User: What is the target, and where does the binder sit?

Advisor: The target is pathogenesis-related protein 1, from rosid plants. Its site spans helices, strands and loops, with a hydrophobic center bordered by arginines and tyrosines. A 72-residue minibinder lays two helices against it.

User: Here is the target: MRWDNKVAAYAQNYANQRKGDCRLVHSGGPYSENLAWSNGDLTGMAAVKLWVDERPKYNYNSNTCVGGECRHYTQVVWRNSVRLGCTRVKCNNNRGTFVICNYDPPGNVAGQRPY

And here is the starting design: DKRAKEIARLKKEMAKLMKDYKKEAAKYFKEFEKAEKAGDQKEVNRTMFLYFFLIGRTFERADKIQDKIEAQ

Backbone model:
């Protein structure tokens, strides 16, 4: 997986659209997408940690989530996603920080394994 | 027995993997914080990508080791 400026520009453009409310609404574009928000300062590394902390819910043998959401984690580790672009923006009106990462090719494809 | 010895070997492999991960993750986290304070966006992006890559390789391997333990 490598940083890709085109994917990053997509992420930045969408994050700028979300600044007004910072709602966790997916862009619906051509990339897979992880979103994070905090009412305080949220670094990119802290956002990644939030996504990766879902790992205990991922069952490798069954390739399923158990006990909750794990698909932010499975996207982070998705082997076939080779292009990454992320951005972090401060929300308007001190509403916190919004972090987005986009992945190309998209991960979390039904019936496929992250690894 | 033979199963117990293999489980012990795999647990030792897991412990080494996690120790190596912890060391490298702490390194990248420090480099990221330094780059962020300096406003060096290119270095921020580089260290964030390296951290993503480290996570992916580490936890894929950890899950495979755990799977082998459970198969004993």
């Amino acid at each position: 997986m490598r940083w890709d400026n085109k994917v990053a520009a997509y992420a930045q453009n969408y994050a700028n659209q979300r600044k007004g409310d910072c709602r966790l609404v997916h862009s619906g574009g051509p990339y897979s997408e992880n979103l994070a928000w905090s009412n305080g300062d949220l670094t990119g590394m802290a956002a990644v940690k939030l996504w990766v902390d879902e790992r205990p819910k991922y069952n490798y043998n069954s390739n399923t989530c158990v006990g909750g959401e794990c698909r932010h984690y499975t996207q982070v580790v998705w082997r076939n996603s080779v292009r990454l672009g992320c951005t972090r923006v401060k929300c308007n009106n001190n509403r916190g920080t919004f972090v987005i990462c986009n992945y190309d090719p998209p991960g979390n494809v039904a019936g496929q394994r992250p690894y | 027995d033979k199963r117990a010895k293999e489980i012990a070997r795999l647990k030792k492999e897991m412990a080494k993997l996690m120790k190596d991960y912890k060391k490298e993750a702490a390194k990248y986290f420090k480099e990221f914080e330094k780059a962020e304070k300096a406003g060096d966006q290119k270095e921020v992006n580089r260290t964030m990508f390296l951290y993503f890559f480290l996570i992916g390789r580490t936890f894929e391997r950890a899950d495979k080791i755990q799977d082998k333990i459970e198969a004993q």

Where do the outcomes come from?

Advisor: Both the structures and the changes in binding are computed, not measured.

User: What is the expected binding outcome of Phe59Leu in the binder?

Advisor: Probably diminished binding. Phe59, on the second helix, rests against the target's Val52, Arg55 and Tyr73. The mutant has no reliable pose, but leucine may be too small to replace the ring.

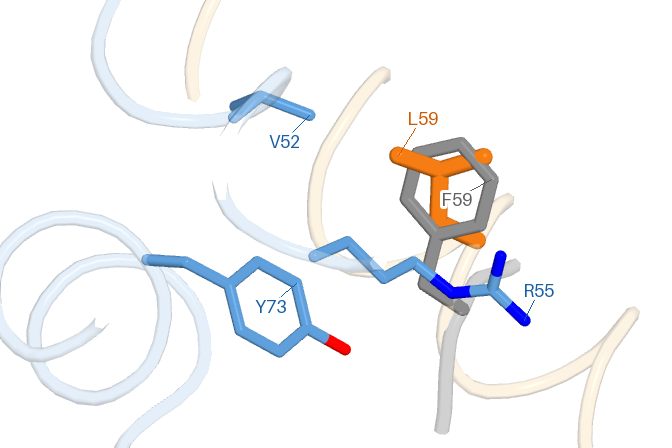
Phe59Leu, with the old side chain gray, the new one orange, and target Val52, Arg55 and Tyr73 blue. Each close-up shows one of several predicted models, with close polar atoms joined by dashes; the discussion ignores those that don't recur across predictions.

User: Hypothetically, would Phe32Val make binding worse or better?

Advisor: Worse, by prediction. Phe32, on the first helix, covers the target's Thr43 and Met45. Valine probably lacks the reach, though this mutant's placement is uncertain.

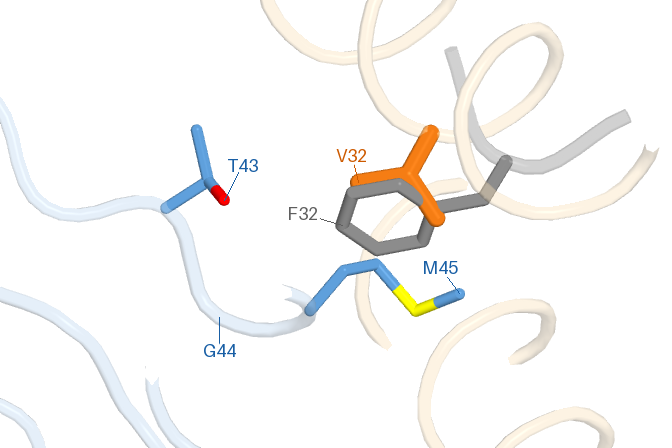
Phe32Val beside target Thr43, Gly44 and Met45.

User: Is binding preserved, improved or reduced following Glu60Asn?

Advisor: Reduced, in the model. Glu60, on the second helix, forms a salt bridge with the target's Arg79 and touches its Tyr115. No dependable pose emerges, but neutral asparagine cannot supply that charge pairing.

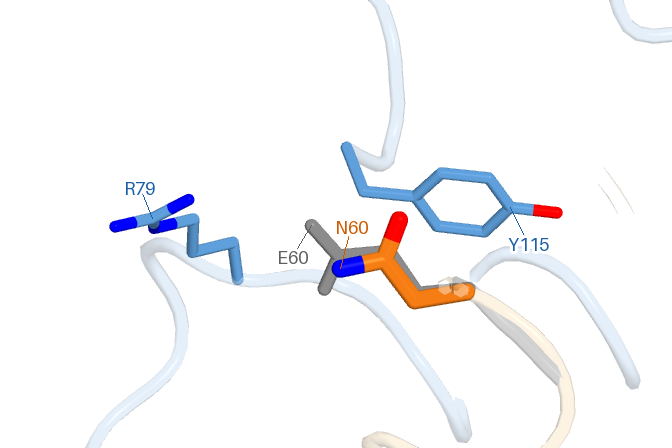
Glu60Asn with target Arg79 and Tyr115.

User: What outcome is expected for Phe59Met?

Advisor: Binding is predicted to weaken. Methionine's contacts are uncertain. It is hydrophobic, as leucine is, which suggests that the target's Val52, Arg55 and Tyr73 prefer a broad, flat ring to an aliphatic chain.

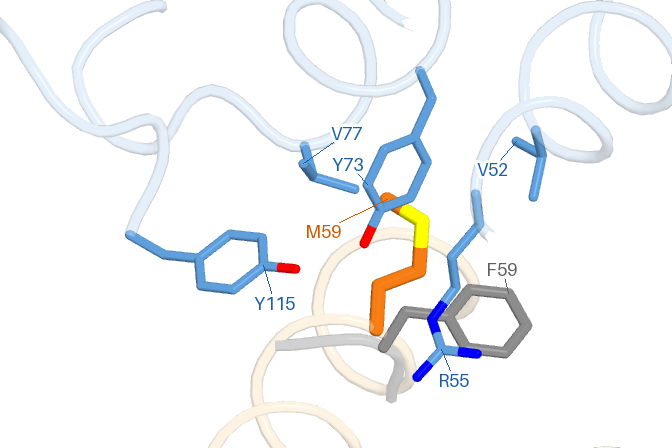
Phe59Met laid onto the earlier pose, near target Val52, Arg55 and Tyr73.

User: Would Asp63Ser make for a better or worse binder?

Advisor: A worse one, as modelled. Asp63, on the second helix, pairs with the target's Arg55, lies against its Tyr60 and hydrogen-bonds to its Tyr115. The mutant cannot be placed reliably, but serine gives up both charge and reach.

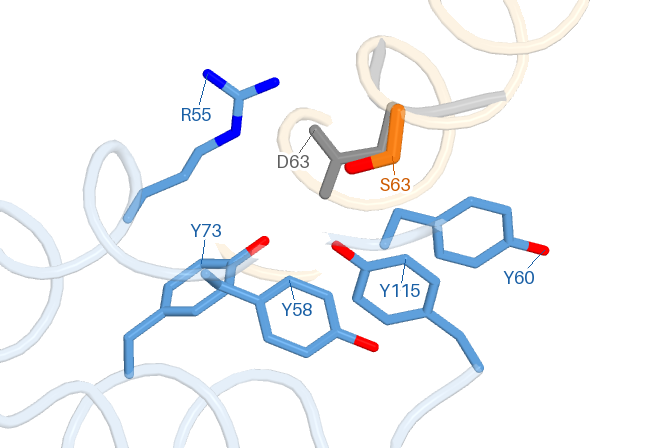
Asp63Ser laid onto the earlier pose, near target Arg55, Tyr60 and Tyr115.

User: Does Asp63Glu preserve, improve or reduce binding?

Advisor: It reduces predicted binding, again without a clear pose. Glutamate keeps the charge but is a carbon longer, so meeting the target's Arg55 and Tyr115 together may depend on aspartate's length.

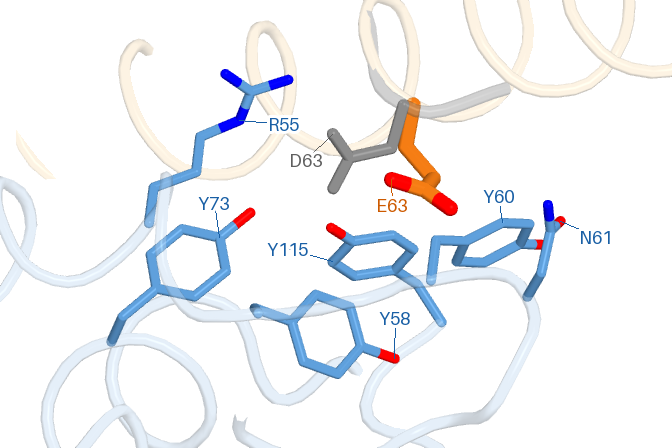
Asp63Glu laid onto the earlier pose, among target Arg55, Tyr60, Asn61 and Tyr115.

User: What should I expect from Phe29Glu?

Advisor: Greatly improved binding is predicted. Phe29, on the first helix, leans on the target's Met45. Glutamate keeps that contact and adds a salt bridge to the target's Lys49, which may contribute. Elsewhere, binder Phe32 shifts from target Thr43 to Gly44, binder Glu36 packs against target Arg88, and binder Phe52 reaches target Trp51. This mutant becomes the best design so far.

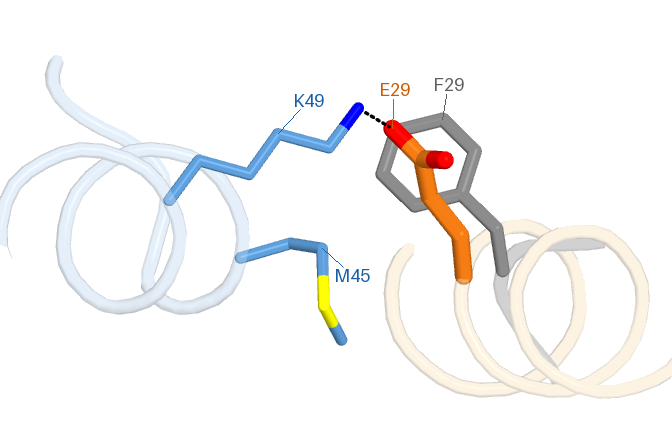
Phe29Glu with target Met45 and Lys49.

User: Would adding Ala62Glu make that design better or worse?

Advisor: Neither, by prediction. Ala62, on the second helix, only grazes the target's Arg55, whereas glutamate forms a salt bridge with it. Binder Asp63 already pairs with that arginine, so another acid may add little. The mutation is not kept.

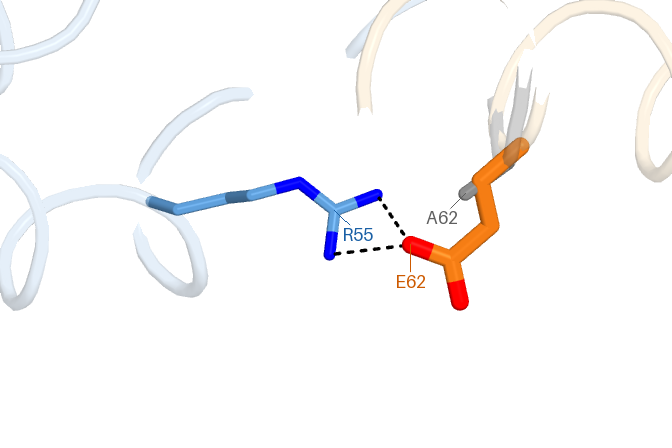
Ala62Glu beside target Arg55.

User: Is binding preserved, improved or reduced after Tyr51Ala?

Advisor: Sharply reduced, in the model. Tyr51, on the second helix, lies across the target's Met45 and Val48. The mutant has no trustworthy pose, but removing the ring probably leaves that hydrophobic patch uncovered.

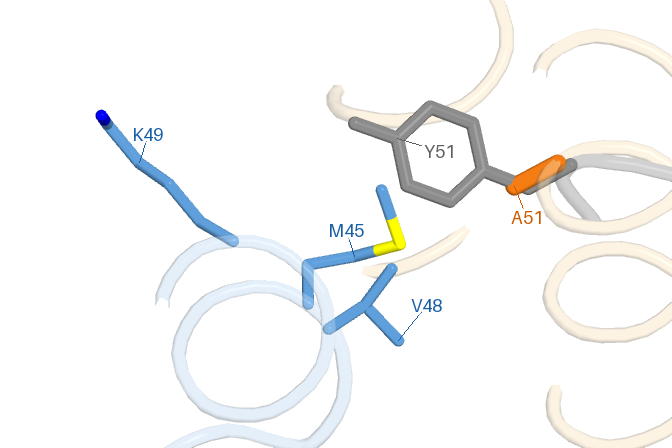
Tyr51Ala with target Met45, Val48 and Lys49.

User: What is the expected outcome of Glu33Asn?

Advisor: Binding is expected to improve. Glu33, on the first helix, just brushes the target's Met45, and asparagine only skims that residue and neighboring Thr43. Such faint contacts do not explain the gain. Glu33Asn joins Phe29Glu in the best design so far.

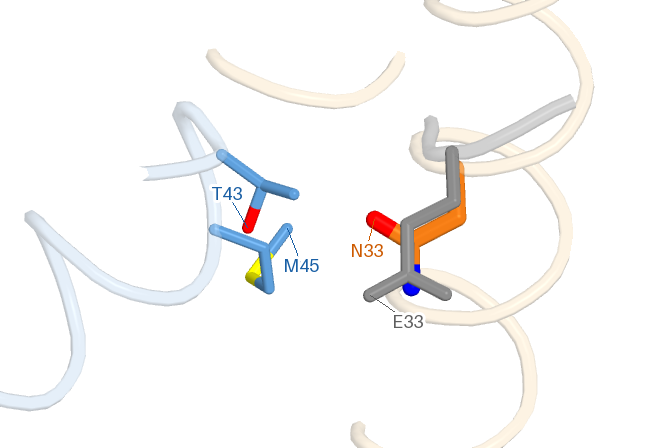
Glu33Asn near target Thr43 and Met45.

User: Hypothetically, would Phe59Gln help or hurt?

Advisor: It hurts predicted binding badly. In the best design so far, Phe59 sits against the target's Arg55 and Tyr73, and the mutant's position is unresolved. Glutamine, leucine and methionine all lack an aromatic ring, which seems to be what matters here.

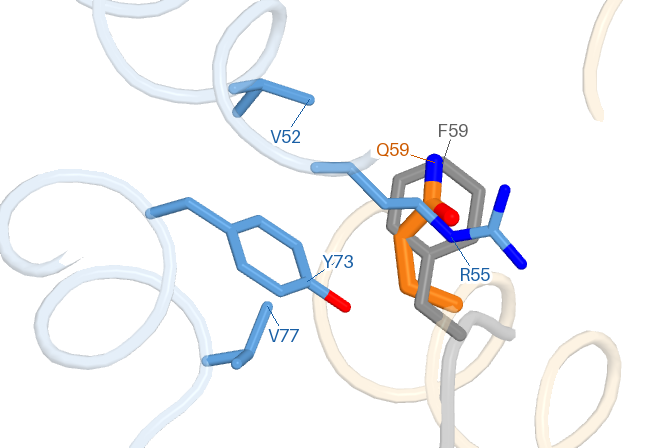
Phe59Gln among target Val52, Arg55, Tyr73 and Val77.

User: Does Phe52Pro leave binding preserved, improved or reduced?

Advisor: Greatly reduced, as computed. Phe52, on the second helix, nestles among the target's Met1, Val48, Trp51, Val76, Leu84 and Cys101. Proline scarcely reaches the two valines, and binder Glu36 loses its packing against target Arg88. Proline probably empties the hydrophobic pocket and may also distort the helix.

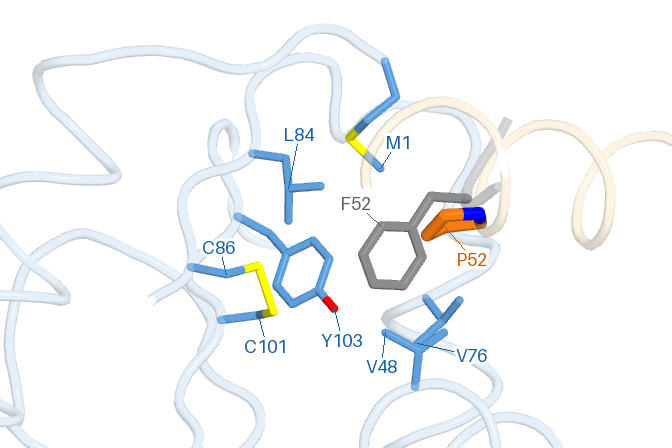
Phe52Pro among target Met1, Val48, Val76, Leu84 and Cys101.

User: What is Asn45Ile expected to do?

Advisor: Much weaker binding is predicted. Asn45, on the binder's second helix, rests on the target's Trp3, and so does isoleucine, so the contacts leave the loss unexplained.

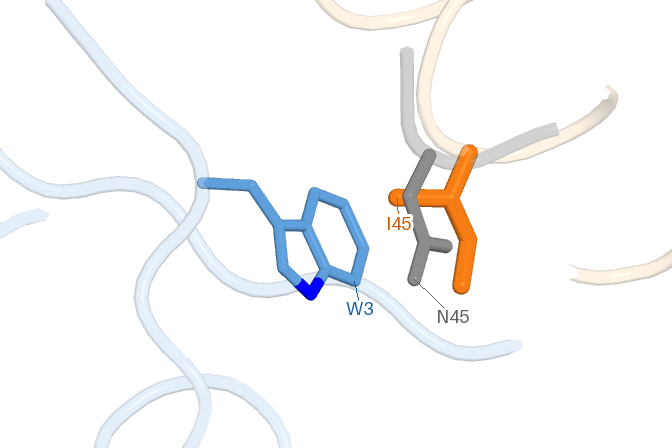
Asn45Ile beside target Trp3.

User: Would Phe49Val make binding worse or better?

Advisor: Better, in the model. Phe49, on the second helix, contacts the target's Met1 and Arg2. Valine keeps both and adds the adjacent Trp3, perhaps because a smaller side chain fits this loop more closely. The salt bridge from binder Glu29 to target Lys49 disappears, so it seems dispensable here. Phe49Val is carried forward into the best design so far.

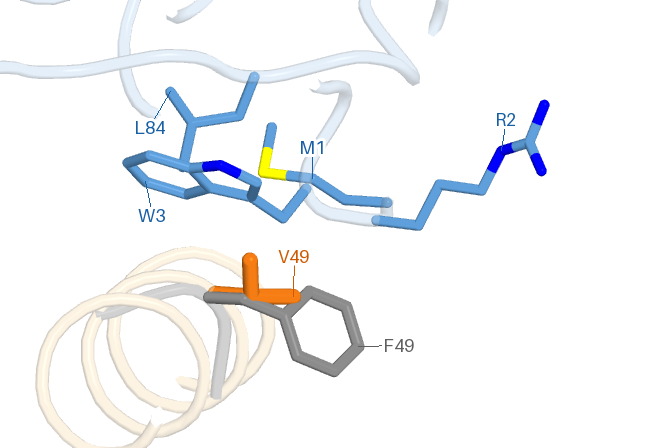
Phe49Val with target Met1, Arg2, Trp3 and Leu84.

User: Is binding preserved, improved or reduced with Asn45Val?

Advisor: Strongly reduced, by prediction. Valine touches the target's Trp3 as asparagine does, and binder Glu29 even regains its bridge to target Lys49, so the contacts offer no explanation. Valine and isoleucine are both nonpolar and branched near the backbone, and either trait may suit this position poorly.

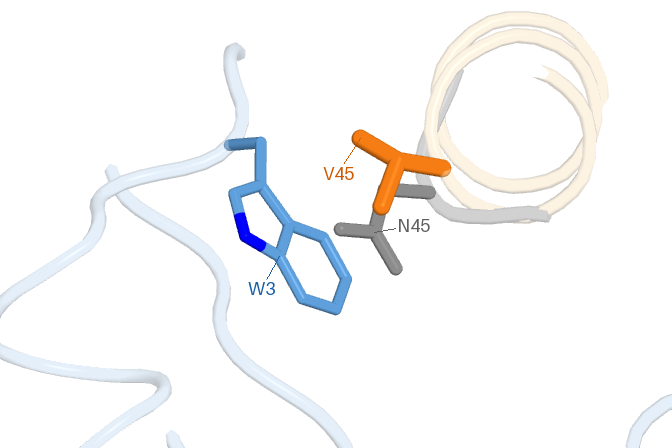
Asn45Val beside target Trp3.

User: What is the likely effect of Phe32Ile?

Advisor: Diminished binding is expected. The ring now spans the target's Gly44 and Met45, while isoleucine reaches only the methionine. Packing is also lost between binder Glu36 and target Arg88, and between binder Met48 and target Val48. Like valine, isoleucine probably covers too little of this surface.

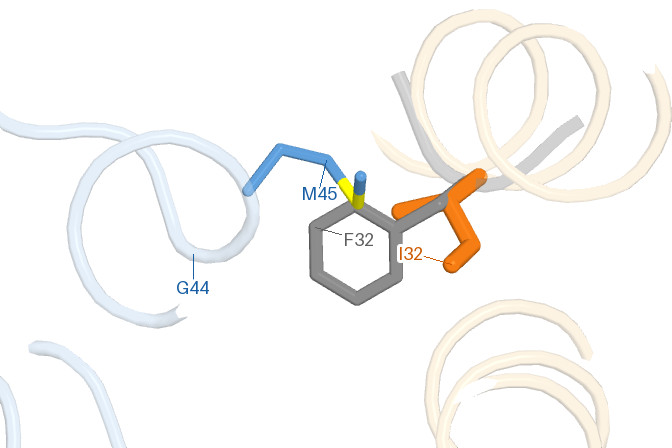
Phe32Ile with target Gly44 and Met45.

User: Would the binder be better or worse with Glu60Asp?

Advisor: Far worse, as modelled. Glu60 pairs with the target's Arg79 and lies against its Tyr115. The mutant adopts a different pose, with aspartate touching target Thr43 and hydrogen-bonding to the backbone of target Gly44 and Met45. Aspartate and asparagine are both shorter than glutamate, so reach may matter even when the charge is kept.

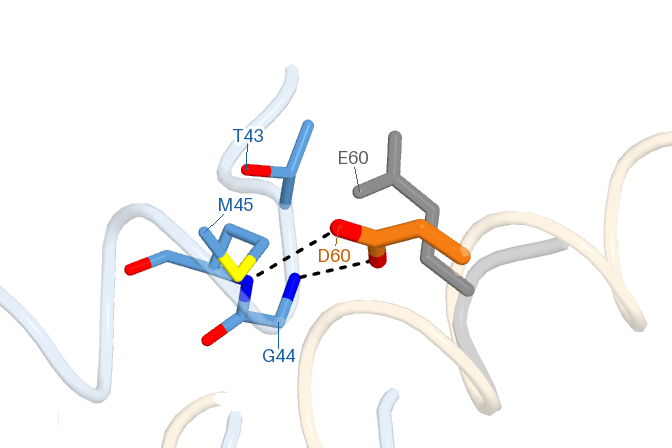
Glu60Asp with the old binder laid onto the new pose, near target Thr43, Gly44 and Met45.

User: Which design is best overall?

Advisor: The one combining Phe29Glu, Glu33Asn and Phe49Val. It has a confidently modelled interface and is predicted to bind far better than the start.

Its sequence is: DKRAKEIARLKKEMAKLMKDYKKEAAKYEKEFNKAEKAGDQKEVNRTMVLYFFLIGRTFERADKIQDKIEAQ

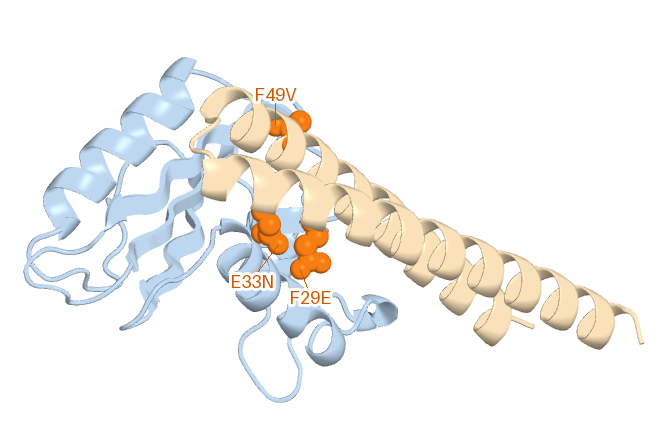
The whole final complex, with the target pale blue, the binder pale orange and the side chains that differ from the start as orange spheres.

User: What does this target want from a binder?

Advisor: The predictions favor an aromatic core. Binder Phe52 fills the target's hydrophobic pocket, Tyr51 covers target Met45 and Val48, Phe32 lies over target Gly44 and Met45, and Phe59 meets target Arg55 and Tyr73. Beside that core, they favor acids of particular lengths: glutamate at binder position 60 for target Arg79, and aspartate at 63 for target Arg55 and Tyr115.

Around the edge, bulk is less useful. The modelled preferences on the binder are glutamate at 29 and valine at 49, both in place of phenylalanine, and asparagine at 33 and 45.

The predictions argue against replacing the core rings with nonaromatic side chains, putting proline at 52, resizing or neutralizing the acids at 60 and 63, and placing isoleucine or valine at 45. They also give no reward for an extra salt bridge from position 62 to an arginine that already has a partner.